User: The target is the ATP-dependent Clp protease proteolytic subunit.

Target sequence: MKSMMEPQGLGLVPMVVEQSGRGERAYDIYSRLLKERIVFLVGPVTDESANLVVAQMLFLESENPDKDIHFYINSPGGSITAGMSIYDTMNFIKPDVSTLCIGQAASMGAFLLAAGTHGKRFALENSRVMIHQPLLYGGGLSGQVTDIEIHARELVKVKAKMNELLAKHSGQTLERVQSDTERDNFMSAEEARAYGMIDKVLSSRRDVTA

Starting binder: MELTEQEERNLAKFLILRRILQQVKRAGSSPRNRALMEFIRLIMRRNLRKLPPEVRRRFARYIR

Here is the predicted structure of the unmutated complex.
Amino acid sequence: MKSMMEPQGLGLVPMVVEQSGRGERAYDIYSRLLKERIVFLVGPVTDESANLVVAQMLFLESENPDKDIHFYINSPGGSITAGMSIYDTMNFIKPDVSTLCIGQAASMGAFLLAAGTHGKRFALENSRVMIHQPLLYGGGLSGQVTDIEIHARELVKVKAKMNELLAKHSGQTLERVQSDTERDNFMSAEEARAYGMIDKVLSSRRDVTA
Amino acid sequence: MELTEQEERNLAKFLILRRILQQVKRAGSSPRNRALMEFIRLIMRRNLRKLPPEVRRRFARYIR
Repeated sequence: MKSMMEPQGLGLVPMVVEQSGRGERAYDIYSRLLKERIVFLVGPVTDESANLVVAQMLFLESENPDKDIHFYINSPGGSITAGMSIYDTMNFIKPDVSTLCIGQAASMGAFLLAAGTHGKRFALENSRVMIHQPLLYGGGLSGQVTDIEIHARELVKVKAKMNELLAKHSGQTLERVQSDTERDNFMSAEEARAYGMIDKVLSSRRDVTA
Repeated sequence: MELTEQEERNLAKFLILRRILQQVKRAGSSPRNRALMEFIRLIMRRNLRKLPPEVRRRFARYIR
């Protein structure tokens, strides 16, 4: 039986054994990391992945409302509605939510990265961050002119809202964010820091030049 | 009105989880989804216990 804690799309989940004051317990790796208050978003933002992230964050709050939650993101983005459920939960619960980009944080993934608690937003040195406006998948809009207008107006509203929130979290002006998200805008970890998407780039060791 | 601010927040979390539970149910009864439903129910019960008895009785059926 696959662990419900596993990010979608992973293969076999290795088991780990932990020894504690109550004896030994076997966990899948994601359940063990959840005990350390680590929540993963790996792969696309979908209703399924967002529901798991939301449930895990609410679980961690119920365990301890005063300890940070560590939200690790390696995501190309996905559904805005699903991503907004994660976003609202991050701001609704009491614990700070630290974010860490591993690999990539693109689109909704980048938005969630920047939405972490200010001062606690990180990226690994070689990760990439990409921001852009909302996209319409499926080859564009079709149908009667009125139907096309309804969908286009909704996309404009979503674009405006996302830009407002991104400006808030990055500290950039709304005008700057509007310009910078008009097309795909790829950033290195350091560029993302300078832009305000994260607070610090993390390196796991100091290089030795000798 | 009869709930404190914290109790209102706990009820809100319960209702958020109820919506997620129903979405998982509609996605099918895979072993993974069944495990996720039980995980969600655990959290719902925890939040419900933080509410007054009359509210707990009113909302207990939502955990199904």

Reply: All structures and binding effects here are computed predictions, not measurements.

User: For the first step, rate serine 29 to asparagine as a mutation in the binder.

Reply: Neutral for predicted binding. Neither side chain makes lasting contact with the target from this loop, so the starting design remains the parent sequence.

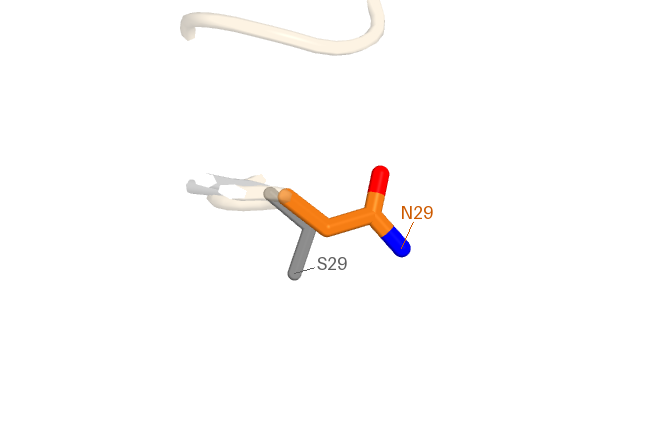
Serine 29 to asparagine, with the old side chain gray, the new one orange and no target residue (blue in other close-ups) near enough to draw. Throughout, dashed lines are the polar contacts of just the one model drawn; the text follows the consensus of the predictions, so the two can differ.

User: Would arginine 46 to asparagine make the binder better?

Reply: Probably not; it is predicted to be far worse and is dropped. Arg46, in the binder's second helix, hydrogen-bonds to target Ser62 and forms a salt bridge with Glu63. With the shorter, uncharged asparagine, no reliable bound arrangement emerges, suggesting that this parent sequence depends on those links.

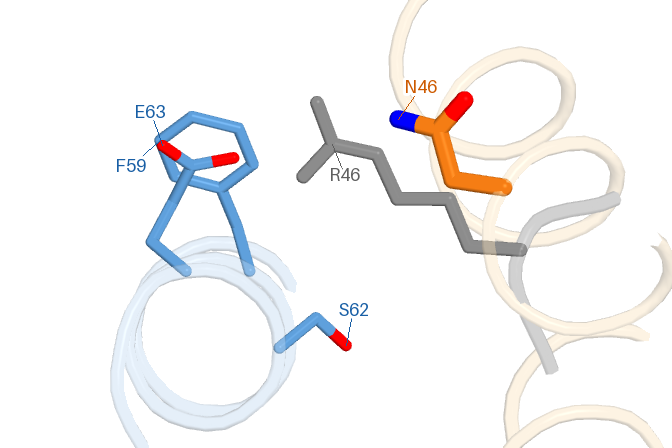
Arginine 46 to asparagine, with target Phe59, Ser62 and Glu63.

User: Can you tell me whether phenylalanine 39 to leucine damages the interface?

Reply: Yes, predicted binding suffers, so Phe39 stays. From the second helix, its ring lies against target Met4, Met5, Ala55, Gln56 and Phe59. Leucine retains only Phe59 and seems too small for this largely hydrophobic patch.

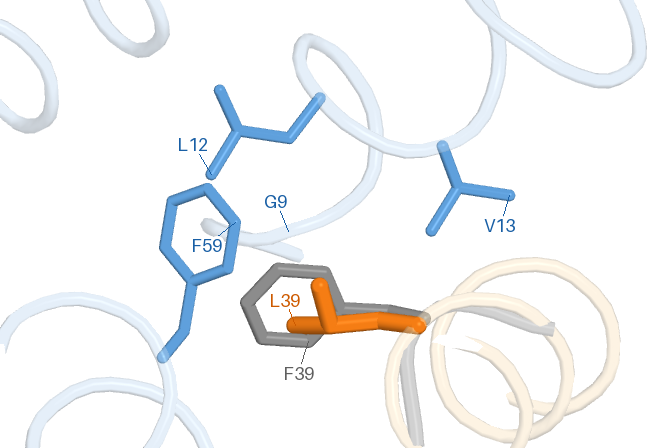
Phenylalanine 39 to leucine, with the old binder overlaid on the new pose and target Gly9, Leu12, Val13 and Phe59.

User: Assess whether isoleucine 43 to valine is likely to gain or lose affinity.

Reply: It is predicted to gain affinity and becomes the parent sequence. One turn beyond binder Phe39, valine keeps isoleucine's contacts with target Leu58 and Phe59 but gives up Ala55. The contacts alone do not explain the gain; perhaps a smaller side chain lets the helix sit more comfortably.

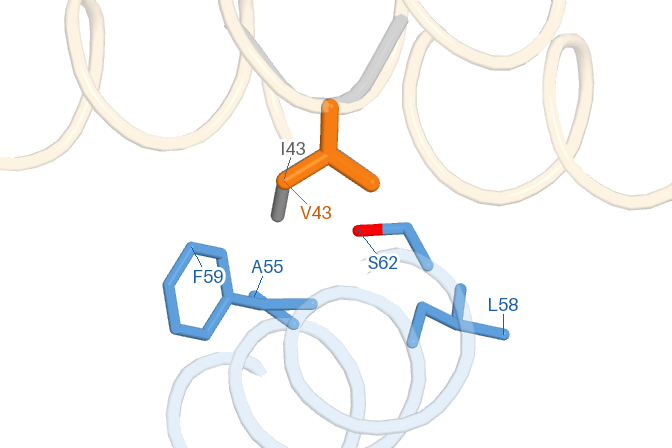
Isoleucine 43 to valine, with target Ala55, Leu58, Phe59 and Ser62.

User: Would one anticipate weaker binding than the parent sequence from lysine 13 to alanine with glutamine 23 to lysine?

Reply: Yes, much weaker binding is predicted, and both first-helix mutations are discarded. Alanine loses Lys13's salt bridge to target Glu61 and only grazes Leu58 and Phe92, which the lysine rested against. Lys23 loses glutamine's hydrogen bond to target Asn51. New contacts from binder Arg46 and Lys50 evidently do not compensate, and the blame cannot be divided between the mutations.

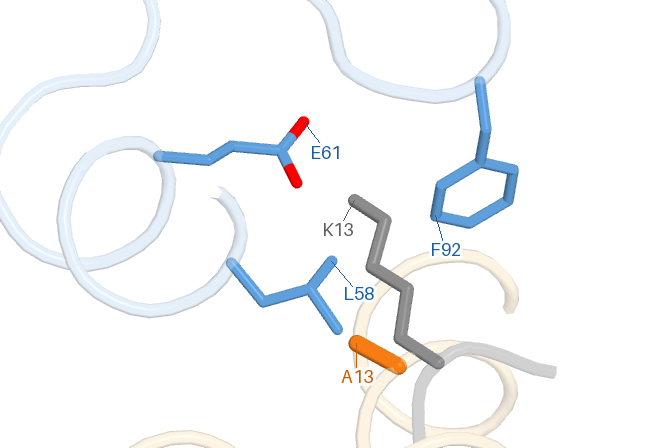
Lysine 13 to alanine, with target Leu58, Glu61 and Phe92.

User: Rate glutamine 6 to glutamate together with leucine 15 to phenylalanine.

Reply: Neutral, the predictions suggest. Neither first-helix position engages the target steadily, before or after, and the parent sequence stands.

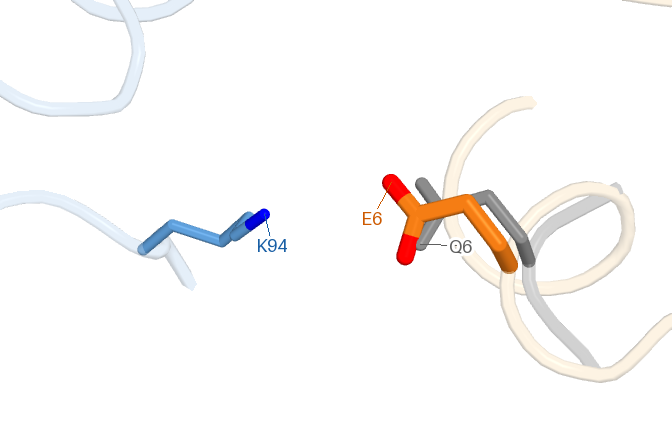
Glutamine 6 to glutamate, with target Lys94.

User: Would asparagine 47 to tyrosine improve the binder?

Reply: Probably, yes; the predicted gain is large, and this becomes the parent sequence. Asn47, in the second helix, has no stable partner on the target. Tyrosine reaches across to lie against Leu58 and Ser62, hydrogen-bonding to Glu61 and the Leu58 backbone. A ring with a polar tip appears well suited to this partly greasy, partly polar surface. Binder Ile16 also picks up target Phe92.

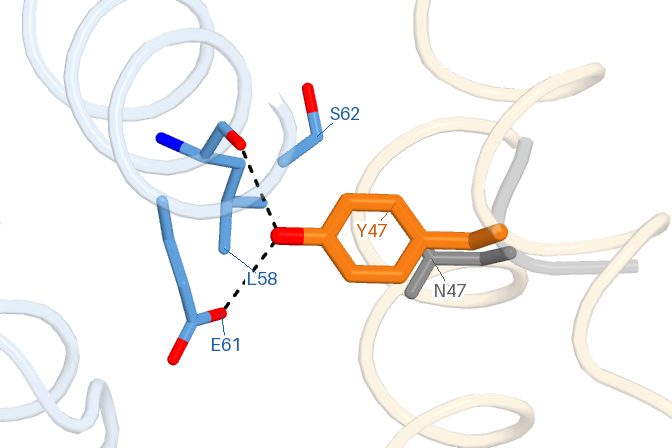
Asparagine 47 to tyrosine, with target Leu58, Glu61 and Ser62.

User: Does isoleucine 20 to methionine damage the interface?

Reply: Yes, modelled binding suffers, so Ile20 stays. From the first helix it touches target Asn51 and Val54. Methionine keeps both and adds Ala55, but binder Leu17 loses its own contact with Ala55. The longer, more flexible chain may simply displace its neighbor.

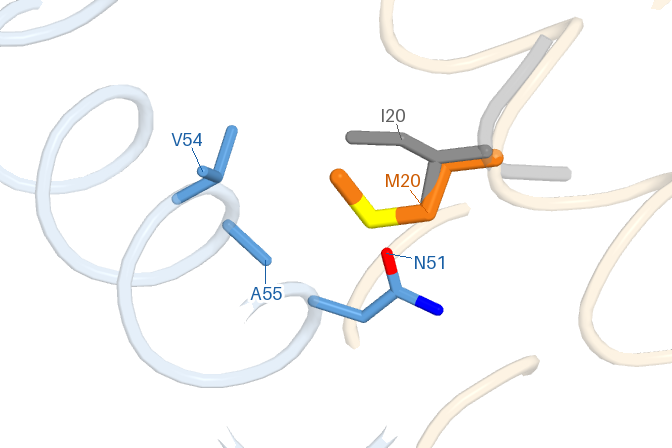
Isoleucine 20 to methionine, with target Asn51, Val54 and Ala55.

User: Is valine 43 to tyrosine likely to gain or lose affinity?

Reply: It is predicted to lose a great deal and is rejected. Valine nestles against target Leu58 and Phe59, whereas tyrosine yields no dependable model of the complex. The ring probably lacks room there.

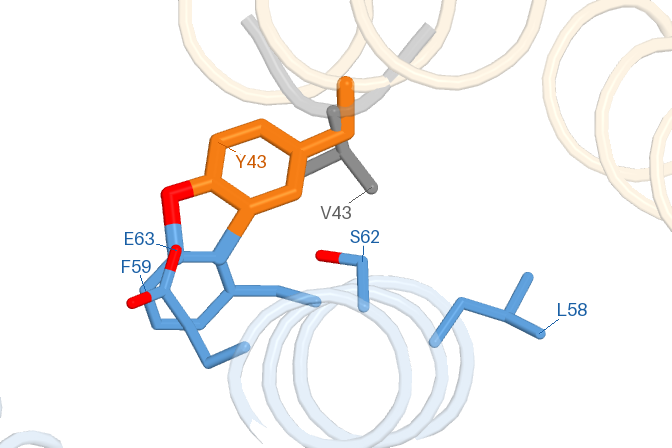
Valine 43 to tyrosine, with target Leu58, Phe59, Ser62 and Glu63.

User: Would one anticipate tyrosine 47 to lysine binding less well than the parent sequence?

Reply: Yes, weaker binding is expected, so Tyr47 remains. Lysine forms a salt bridge with target Glu61 but gives up the backbone hydrogen bond and the packing against Leu58 and Ser62. A complementary charge apparently cannot replace that fit.

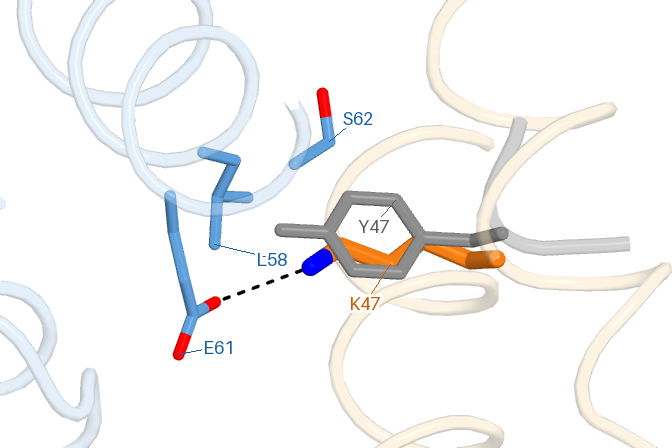
Tyrosine 47 to lysine, with target Leu58, Glu61 and Ser62.

User: How would you rate phenylalanine 39 to glutamine?

Reply: Very harmful to predicted binding, and it is not kept. In this parent sequence the ring meets target Leu34, Ala55, Gln56 and Phe59, while glutamine holds on to nothing. A polar amide seems an even poorer match for the patch than leucine.

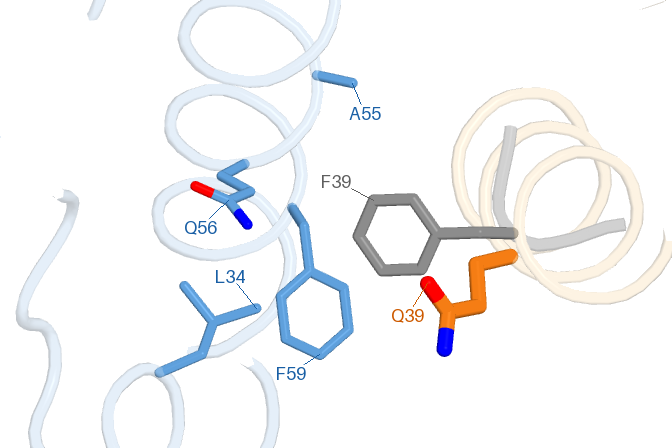
Phenylalanine 39 to glutamine, with target Leu34, Ala55, Gln56 and Phe59.

User: Would arginine 9 to aspartate plus isoleucine 20 to phenylalanine make the binder better?

Reply: Probably not; the pair is predicted to be far worse and is set aside. In the first helix, Asp9 still touches target Phe92 but loses arginine's hydrogen bond to its backbone. Phe20 meets target Asn51 and Val54 as isoleucine does, adding bulk without new partners. Either mutation could be responsible.

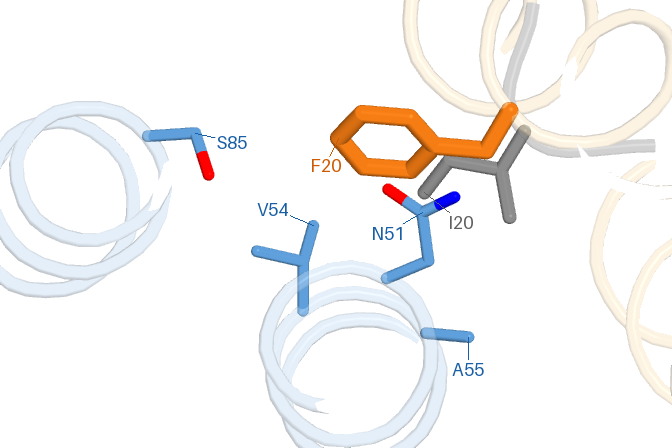
Isoleucine 20 to phenylalanine, with target Asn51, Val54, Ala55 and Ser85.

User: Can you tell me whether phenylalanine 39 to tryptophan harms the interface?

Reply: No, binding is predicted to hold, though without a gain the parent sequence keeps Phe39. Tryptophan retains target Ala55, Gln56 and Phe59, trading Leu34 for Met4 and Met5, while binder Val43 loses target Leu58. This site seems to accept either large aromatic ring.

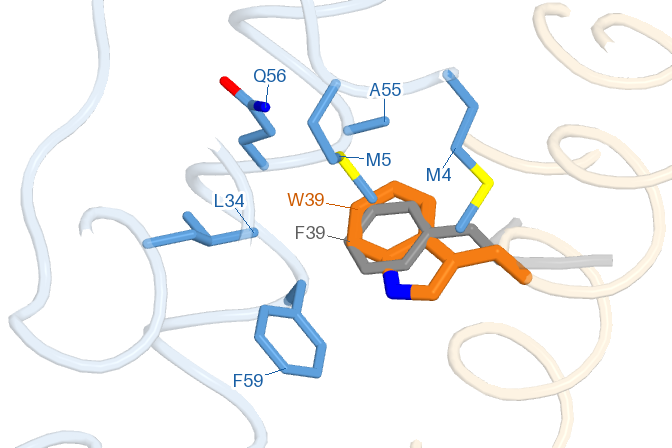
Phenylalanine 39 to tryptophan, with target Met4, Met5, Leu34, Ala55, Gln56 and Phe59.

User: Assess whether isoleucine 20 to glutamate gains or loses affinity.

Reply: A large loss is predicted, so it goes no further. Glutamate keeps target Asn51 but leaves Val54, and binder Gln23 loses its hydrogen bond to Asn51. Placing a charge beside the nonpolar Val54 is probably costly.

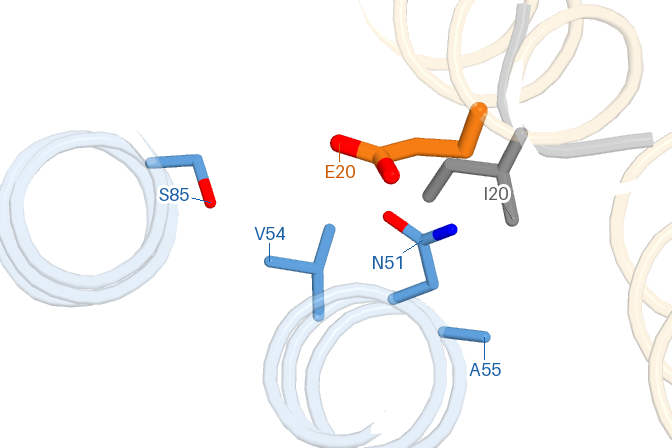
Isoleucine 20 to glutamate, with target Asn51, Val54, Ala55 and Ser85.

User: Would one anticipate weaker binding than the parent sequence from leucine 36 to phenylalanine with arginine 46 to asparagine?

Reply: No, better binding is predicted, and both enter the parent sequence. In the second helix, Leu36 only brushes target Leu52, whereas phenylalanine settles against Met4, Asn51, Leu52 and Ala55. Asn46 loses the salt bridge to target Glu63 but still touches and hydrogen-bonds to Ser62.

Asn46 alone fares very poorly in the earlier step, so the new ring plausibly drives the gain. However, Phe36 is never tried alone, and binder Val43 and Tyr47, now present, may also make the arginine dispensable.

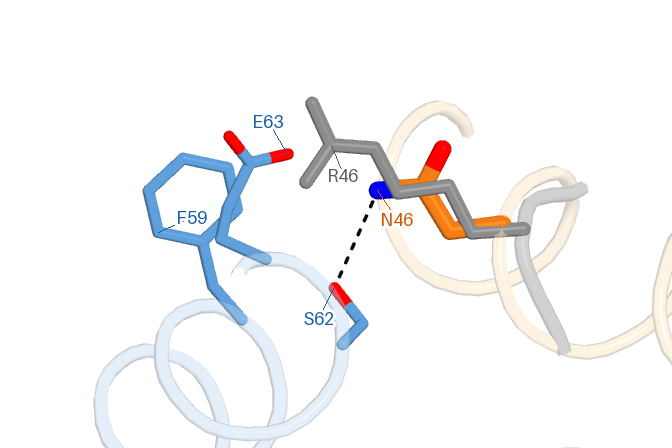
Arginine 46 to asparagine, with target Phe59, Ser62 and Glu63.

User: Rate valine 43 to phenylalanine.

Reply: Very harmful in the predictions, so Val43 stays. The ring keeps target Leu58 and Phe59 and adds Ser62, but binder Lys13, Leu17 and Phe39 lose packing against target Glu61, Ala55 and Leu34, respectively. As with tyrosine, bulk here probably pushes the surrounding interface out of place.

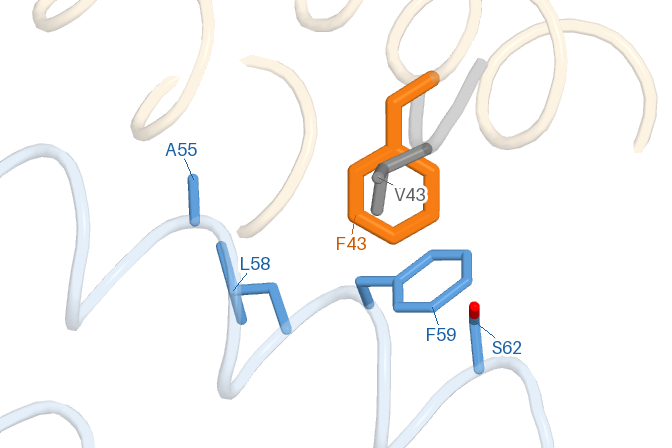
Valine 43 to phenylalanine, with target Ala55, Leu58, Phe59 and Ser62.

User: Which design is best overall, and what does this target want?

Reply: The best carries leucine 36 to phenylalanine, isoleucine 43 to valine, arginine 46 to asparagine and asparagine 47 to tyrosine. It is predicted to bind far better than the starting design, with a confidently modelled interface.

Final binder: MELTEQEERNLAKFLILRRILQQVKRAGSSPRNRAFMEFIRLVMRNYLRKLPPEVRRRFARYIR

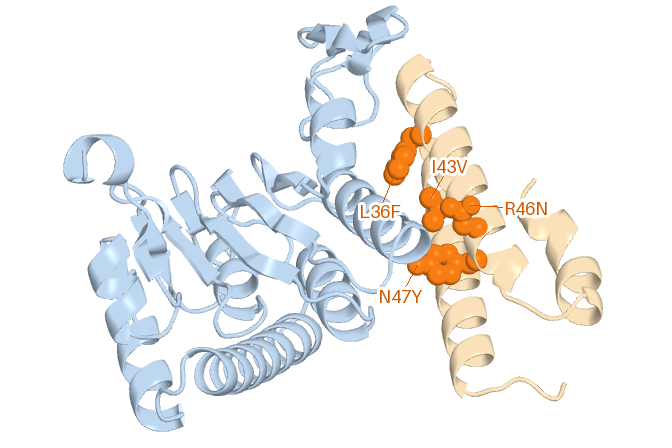
The whole final complex, with the target pale blue, the binder pale orange and side chains that differ from the start as orange spheres.

The predictions favor hydrophobic side chains of the right size along the target helix running from Asn51 to Glu63. Binder position 39 wants a large aromatic against target Ala55 and Phe59, and position 43 a small valine against Leu58 and Phe59. Position 47 prefers tyrosine, combining packing with hydrogen bonds at target Leu58 and Glu61, and position 20 prefers isoleucine beside target Val54. Phe36 appears useful near target Leu52, though it is judged only alongside Asn46.

Paired mutations also suggest keeping the polar links from binder Arg9, Lys13 and Gln23 to target Phe92, Glu61 and Asn51. The predictions disfavor rings at binder position 43, leucine or glutamine at 39, methionine or glutamate at 20, lysine at 47, and giving up Arg46 without support elsewhere.